Designing a minibinder against a DUF4296 domain-containing protein

The target is a DUF4296 domain-containing protein from an unclassified member of the Bacteroidota. The site considered here is a chemical patchwork: greasy side chains (L50, A53, L101, I109, M110, I112) lie among aromatic Y54 and Y105, polar H49, Q106 and T113, and charged E102 and K115. A binder must cover the grease without burying a charge or polar group that has no partner.

Target sequence: MKDKLKYIIFSILICCLFACSQNKDNLKKKQSPYILNRDSMINILVDIHLAEAYISYMQNKTANIKSTTKATYDSLLKRHNITIEILDSNLYYYASKPKELENMYQEVIMKITQK

The binder is a 75-residue helical minibinder.

Starting binder sequence: MKEFIRKLVELAVKGDDPEAREEFKKTLEEFAKSRSEEDYIRAKSILKKVNKDSSPAELLSILLDFILVYLLSKE

Modelled complex:
Amino acid sequence: MKDKLKYIIFSILICCLFACSQNKDNLKKKQSPYILNRDSMINILVDIHLAEAYISYMQNKTANIKSTTKATYDSLLKRHNITIEILDSNLYYYASKPKELENMYQEVIMKITQK
Amino acid sequence: MKEFIRKLVELAVKGDDPEAREEFKKTLEEFAKSRSEEDYIRAKSILKKVNKDSSPAELLSILLDFILVYLLSKE
């Protein structure tokens, strides 16, 4: 190999480039103004759980569960005025904060059982 | 009911402890059985999702599922 010095120099350049871009290949693009506040996300989580319970109930009662699932989630998205992309981004964001998600679930459970 | 729910939340928050996780399962089953055989069967089905890797948030999510189905059936 006559070009070992060339590889060493090339490797150093690549390391510098990767170090400079390290912070930019993470999930920062999901930090857009699409992050819903805590209270809005609590309401969405409740509706997701209700939607999944309904879909599970319908699973053995309909010939077209895919259509039922799509209609159910389309309605949820419309009620909350969000897109599926926004919902997915927010689910990911709050899932990355397990202690906050825990506190959100605790709040919901305590509120709906007060009565 | 409120006392059972408060106990279940306390246990779910401690869900990283295997002993607390087992007590959560037992307590939910006991509460469901005191309500009806149908609720007991549903609780056992839901609790199949609980394993050694379950998180406190996941246990609370399971508790929420049980509560919402119960509340919807009471309307």

Two of its helices face the target. Helix 1 places I5 against T113, V9 against Q106 and I109, and V13 against E102 and Q106. Helix 4 carries most of the interface: P56, A57, L60, S61, L63, L64, I67 and L68 all make contacts, and D65 hydrogen-bonds to H49. Substitutions were tried in rounds, each on the best design so far, called the reference. Structures and changes in binding alike were computed, not measured.

The first round tested L63Y, on helix 4. Here is the call for L63Y: binding is predicted to go down. In the reference, L63 packed against the target's I109. The model could not settle on a placement for the variant, so the fate of that contact is unknown. Tyrosine is bulkier than leucine and carries a polar hydroxyl, which may suit a greasy neighbor like I109 poorly. The reference was kept.

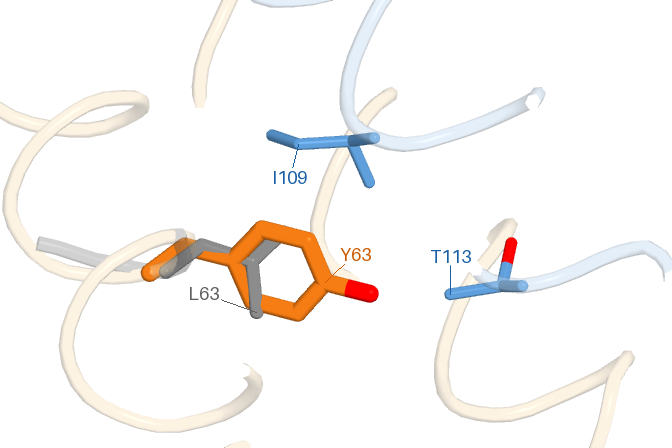
The L63Y substitution laid onto the earlier design's pose, with the old side chain in gray, the new one in orange and target residues I109 and T113 in blue. In every panel, a dashed line is a polar contact in that particular model; the text follows the consensus of the predictions, so the two can differ.

The next round paired L60V + L71I, both on helix 4. Due to L60V + L71I, the interaction is predicted to be undermined. L60 had touched four target residues, E102, Y105, Q106 and I109, while L71 only grazed I112. No reliable pose emerged for the pair. Valine is smaller than leucine, so it may have filled the space at position 60 less well, though the two changes cannot be separated. The reference stayed.

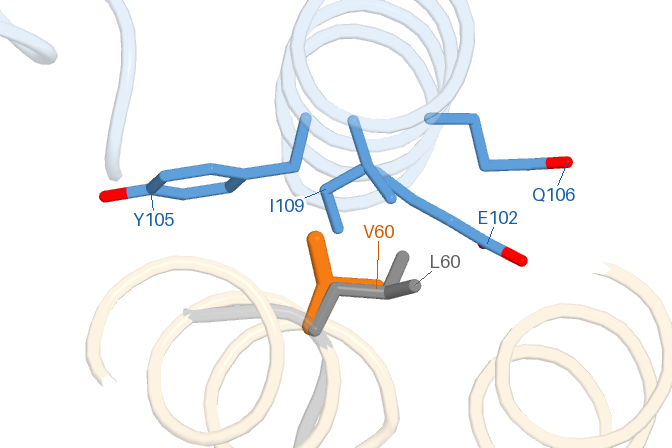
The L60V substitution laid onto the earlier pose, near target residues E102, Y105, Q106 and I109.

Then came L68T, further along helix 4. L68T on the binder: binding predicted down vs. the reference. L68 had packed against the target's H49, L50 and I112. The variant's pose was too uncertain to show what replaced those contacts. Threonine's hydroxyl is a likely poor match for L50 and I112. The substitution was dropped.

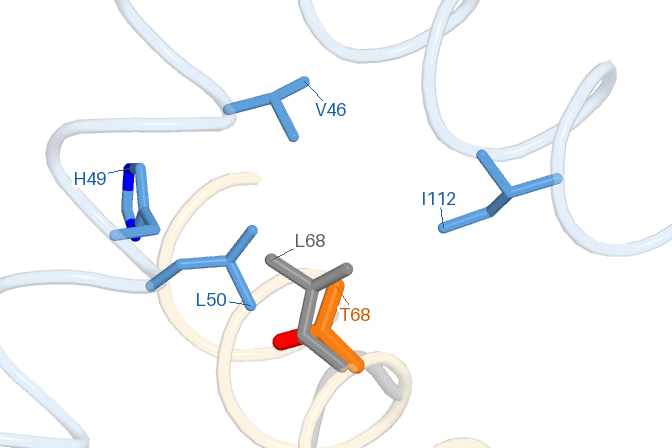
The L68T substitution laid onto the earlier pose, near target residues V46, H49, L50 and I112.

The same position returned in P56H + L68F. Per the model, P56H + L68F probably lowers affinity for the target. P56, at the start of helix 4, had rested on E102, and L68 on H49, L50 and I112. Again the predicted placement could not be trusted. Phenylalanine is greasy but larger than leucine, so crowding is one possible reason, with P56H an equally open suspect. The reference did not change.

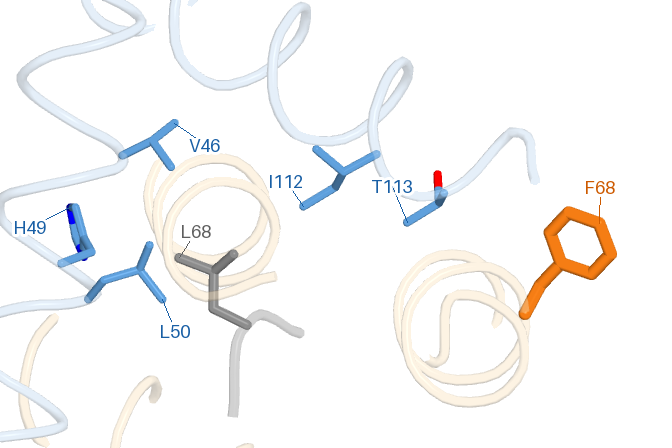
The L68F substitution laid onto the earlier pose, near target residues V46, H49, L50, I112 and T113.

The next round made three changes, V13K on helix 1 and L64A + L71E on helix 4. Here is the call for V13K + L64A + L71E: binding is predicted to go up. K13 kept its contact with Q106 but lost E102. A64 kept H49 but gave up Y105, V108 and I109, and E71 had no steady partner. Even L60 let go of Q106 and I109. The contacts therefore do not explain the gain, and no single change can claim it. All three were carried into the new reference.

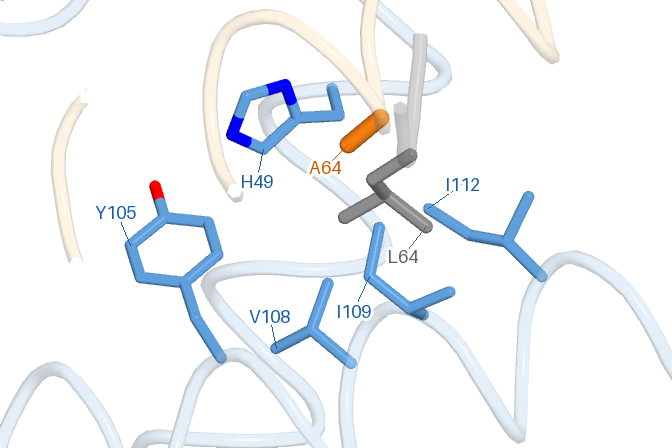
The L64A substitution, near target residues H49, Y105, V108, I109 and I112.

On that reference, A57P + A64G altered two small residues of helix 4. Due to A57P + A64G, the interaction is predicted to be badly undermined. A57 had packed against L101 and E102, and A64 against H49. The model gave no dependable pose. Glycine has no side chain to offer H49, which may have contributed, but the share owed to A57P is unknown. Neither change was kept.

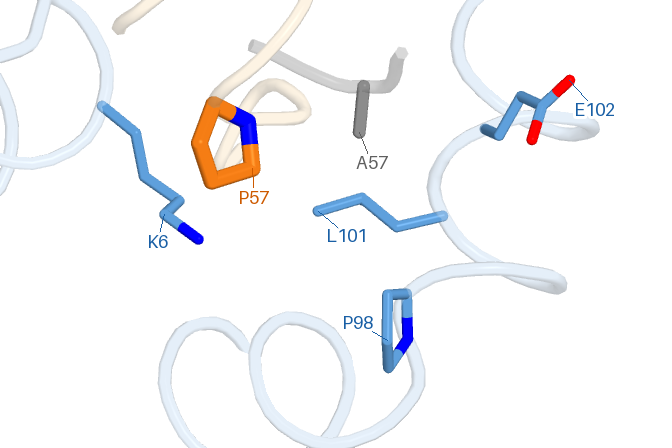
The A57P substitution laid onto the earlier pose, near target residues K6, P98, L101 and E102.

Next came K49L on helix 3, with A57D + S61G on helix 4. K49L + A57D + S61G on the binder: binding predicted down vs. the reference. The binder shifted in its pose. D57 kept L101 and E102 and added P98, while G61 retained only slight contact with Y105. K49 had merely brushed the target's K2, and L49 touched nothing steadily. L60 regained I109 and L72 met Y54, but I67 lost I109. Placing negative D57 beside negative E102 is a plausible cost. The reference stood.

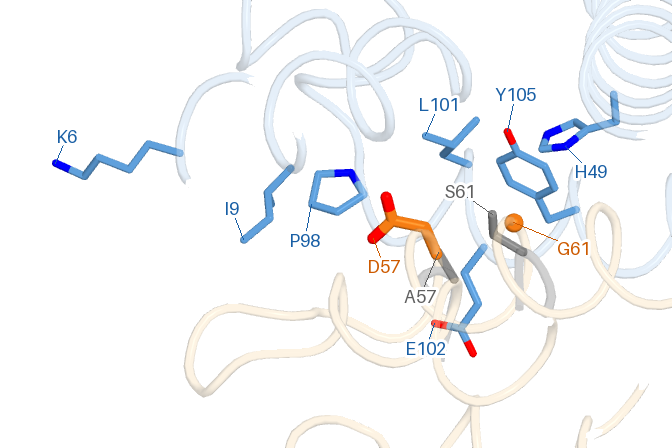
The A57D and S61G substitutions, near target residues K6, I9, H49, P98, L101, E102 and Y105.

L60M + L68R followed, both on helix 4. Per the model, L60M + L68R probably lowers affinity for the target by a wide margin. L60 had been touching E102 and Y105, and L68 H49, L50 and I112. The variant's contacts could not be read with any confidence. Arginine's charge would probably sit badly against L50 and I112, though L60M was not tested apart from it. Both were discarded.

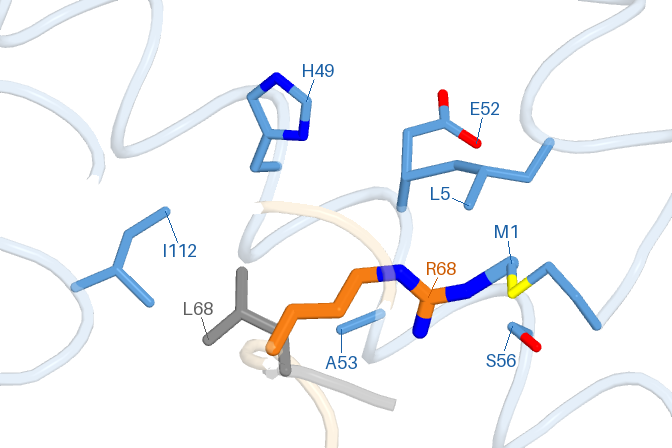
The L68R substitution, near target residues M1, L5, H49, E52, A53, S56 and I112.

A smaller residue at 68 came next, in K49R + L68A. Here is the call for K49R + L68A: binding is predicted to go up. A68 still packed against H49 and L50, giving up only I112. Around it, L60 reached I109, A64 reached Y105 and E71 reached I112, while I67 lost I109. R49 made only a slight contact with the target's L13. Alanine is small and nonpolar, so it may have let neighboring residues sit closer. The pair joined the reference.

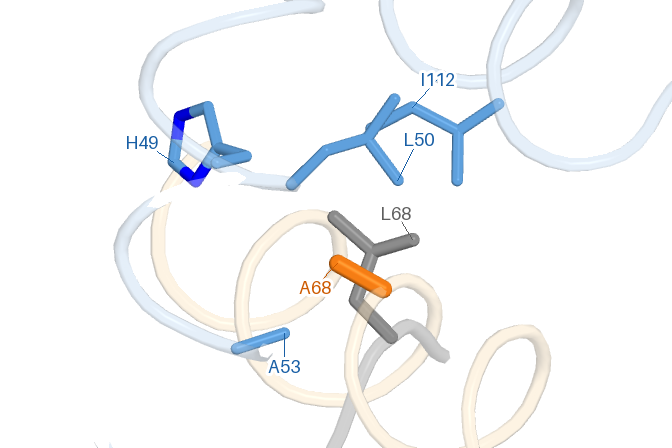
The L68A substitution, near target residues H49, L50, A53 and I112.

The next round was a single change, I5W on helix 1. Due to I5W, the interaction is predicted to be reinforced. Both I5 and W5 packed against T113, so the list of contacts did not change. Tryptophan's larger aromatic surface may simply cover more of the target there. With nothing else altered, the predicted gain belongs to this substitution, which was carried forward.

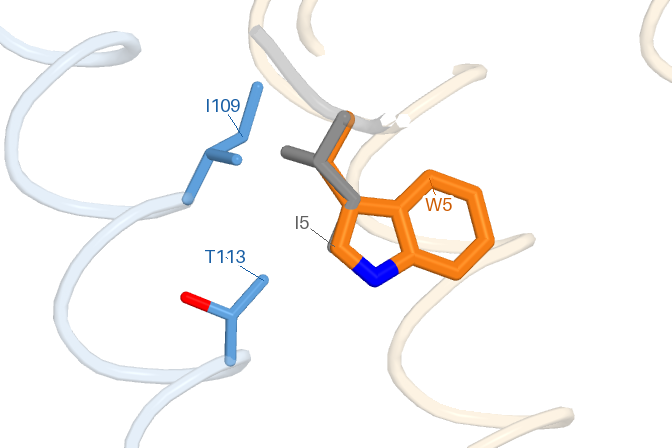
The I5W substitution, near target residues I109 and T113.

Three helix 4 positions then changed together in E58I + D65Y + A68E. E58I + D65Y + A68E on the binder: binding predicted far down vs. the reference. E58 had no steady contact, D65 held a hydrogen bond to H49, and A68 packed against H49 and L50. No trustworthy pose came back. A charged glutamate beside L50 is a likely liability, but the loss of D65 may matter as much. The reference was unchanged.

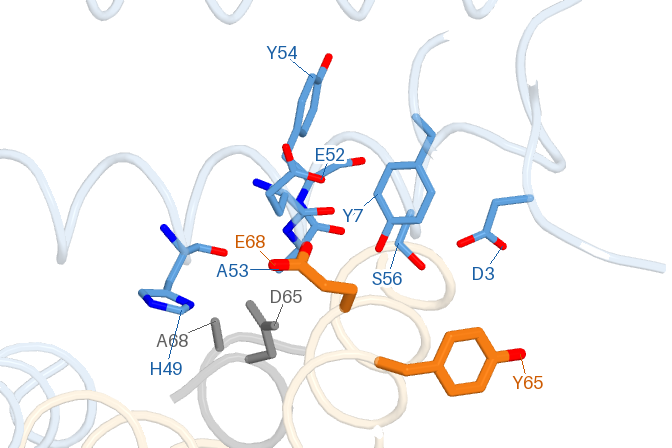
The A68E and D65Y substitutions laid onto the earlier pose, near target residues D3, Y7, H49, E52, A53, Y54 and S56.

V9L + E71A touched both facing helices. Per the model, V9L + E71A probably lowers affinity for the target sharply. L9 kept I109 and added Q106, so helix 1 lost no listed contact. E71 had lightly touched I112, T113 and K115, and A71 kept only I112. Losing a negative charge near positive K115 may have hurt, yet such light contacts hardly account for so large a drop. Neither change was retained.

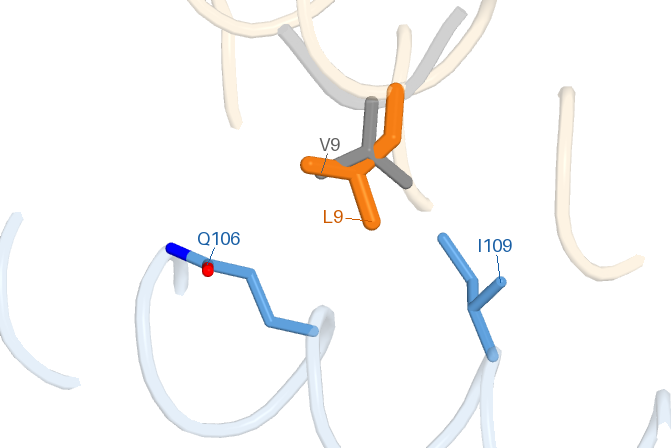
The V9L substitution, near target residues Q106 and I109.

Position 9 was revisited in V9I + A57L. Here is the call for V9I + A57L: binding is predicted to go up. I9 packed against Q106, I109 and M110, where V9 had met I109 alone. L57 held L101 and E102 and added P98 and Y105. The binder's K2 and R6 also gained M110. The larger greasy side chains probably covered more of the target, though the round does not divide the credit. Both became part of the reference.

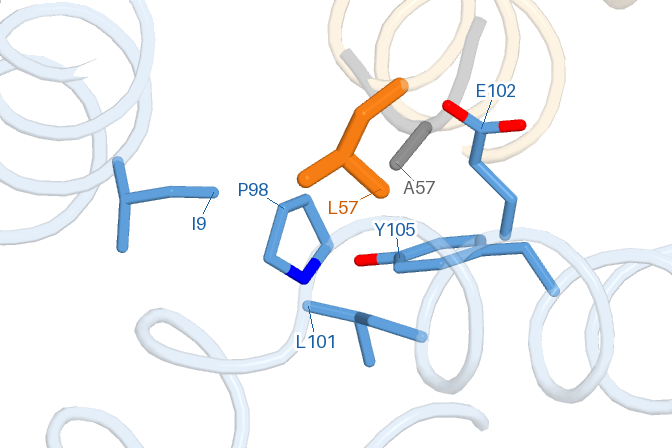
The A57L substitution, near target residues I9, P98, L101, E102 and Y105.

W5I + L72I followed, at opposite ends of the binder. Due to W5I + L72I, the interaction is predicted to be undermined. I5 still packed against T113. I72 kept A53 but exchanged Y54 for Y57 as the pose moved. K13 gained a hydrogen bond to Q106 and P56 a contact with E102, evidently without making up the loss. Giving up tryptophan's aromatic bulk is a likely factor, in keeping with I5W. The reference held.

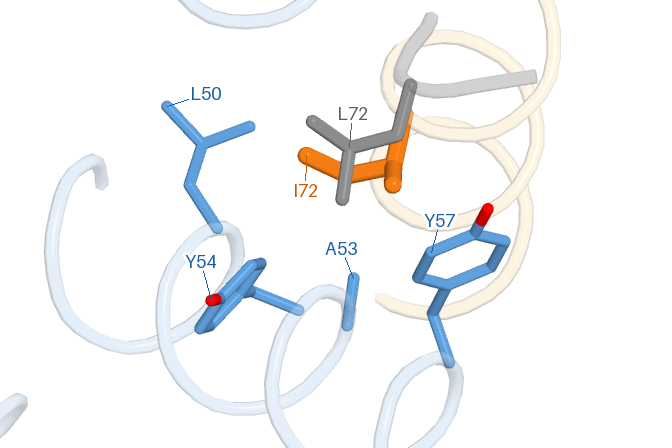
The L72I substitution, near target residues L50, A53, Y54 and Y57.

K2F + A68I then paired one change on each facing helix. K2F + A68I on the binder: binding predicted far down vs. the reference. F2 lost M110 and only grazed T113. I68 kept H49 and L50 and regained I112, but the pose moved, A64 lost Y105, and V69 and L72 both lost A53. Isoleucine's extra bulk may have pushed those neighbors away, with K2F a possible contributor. Both were dropped.

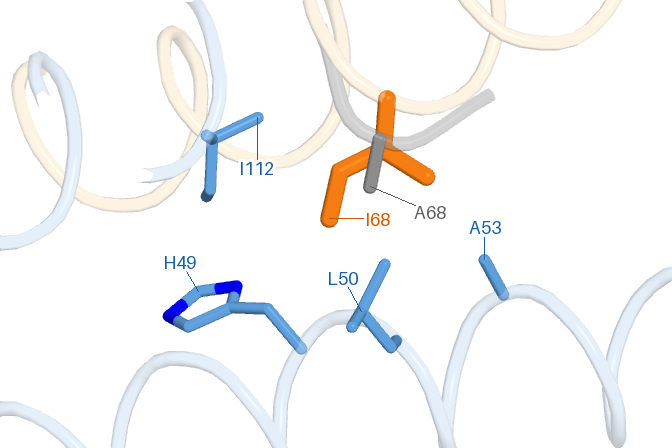
The A68I substitution, near target residues H49, L50, A53 and I112.

I41E on helix 3 and N51S in a loop were tried together. Per the model, I41E + N51S probably does not alter affinity for the target. None of the four residues, old or new, made a steady contact with the target, which fits the flat result. The reference was left as it was.

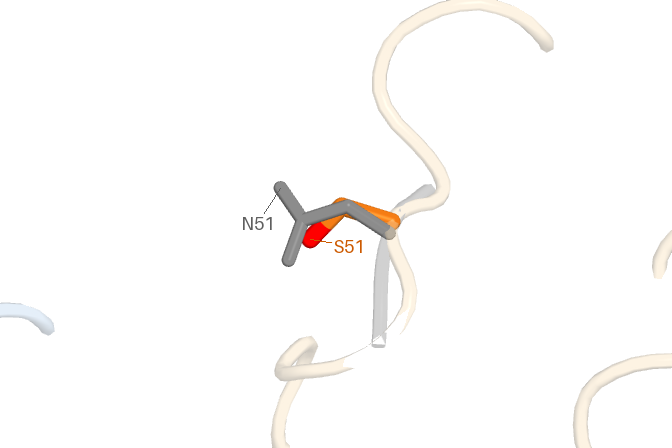
The N51S substitution, with no target residue close enough to be drawn.

That was the last round, so the best design is the one that emerged from V9I + A57L. It differs from the start by I5W, V9I, V13K, K49R, A57L, L64A, L68A and L71E, and is predicted to bind far better than the starting design.

Final binder sequence: MKEFWRKLIELAKKGDDPEAREEFKKTLEEFAKSRSEEDYIRAKSILKRVNKDSSPLELLSILADFIAVYELSKE

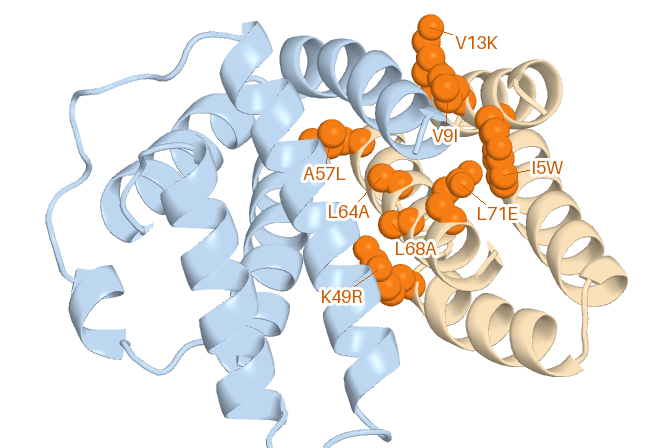
The whole final complex, with the target in pale blue, the binder in pale orange and the side chains that differ from the start as orange spheres.

What this target wants, as far as the predictions go, is a greasy, well-fitted surface from helices 1 and 4. On helix 1, they favor a large aromatic at position 5 against T113, the best-isolated lesson here, and isoleucine at 9 against Q106, I109 and M110. On helix 4, they favor leucine at 57, reaching P98, L101, E102 and Y105, over proline or aspartate, though each was tested in company. Leucine is also favored at 60 and 63, where every replacement tried came with a loss.

Near H49 and L50, the predictions favor small and nonpolar. Alanine at 68 was carried forward, while threonine, phenylalanine, arginine, glutamate and isoleucine all appeared in losing rounds, only threonine by itself. Alanine at 64 likewise fared better than glycine, again in mixed rounds. Keeping D65, with its hydrogen bond to H49, and E71, near K115, looks prudent but is not proven. The patterns to avoid are charge or added bulk at 68, a negative charge at 57 beside E102, and effort spent on positions that never meet the target.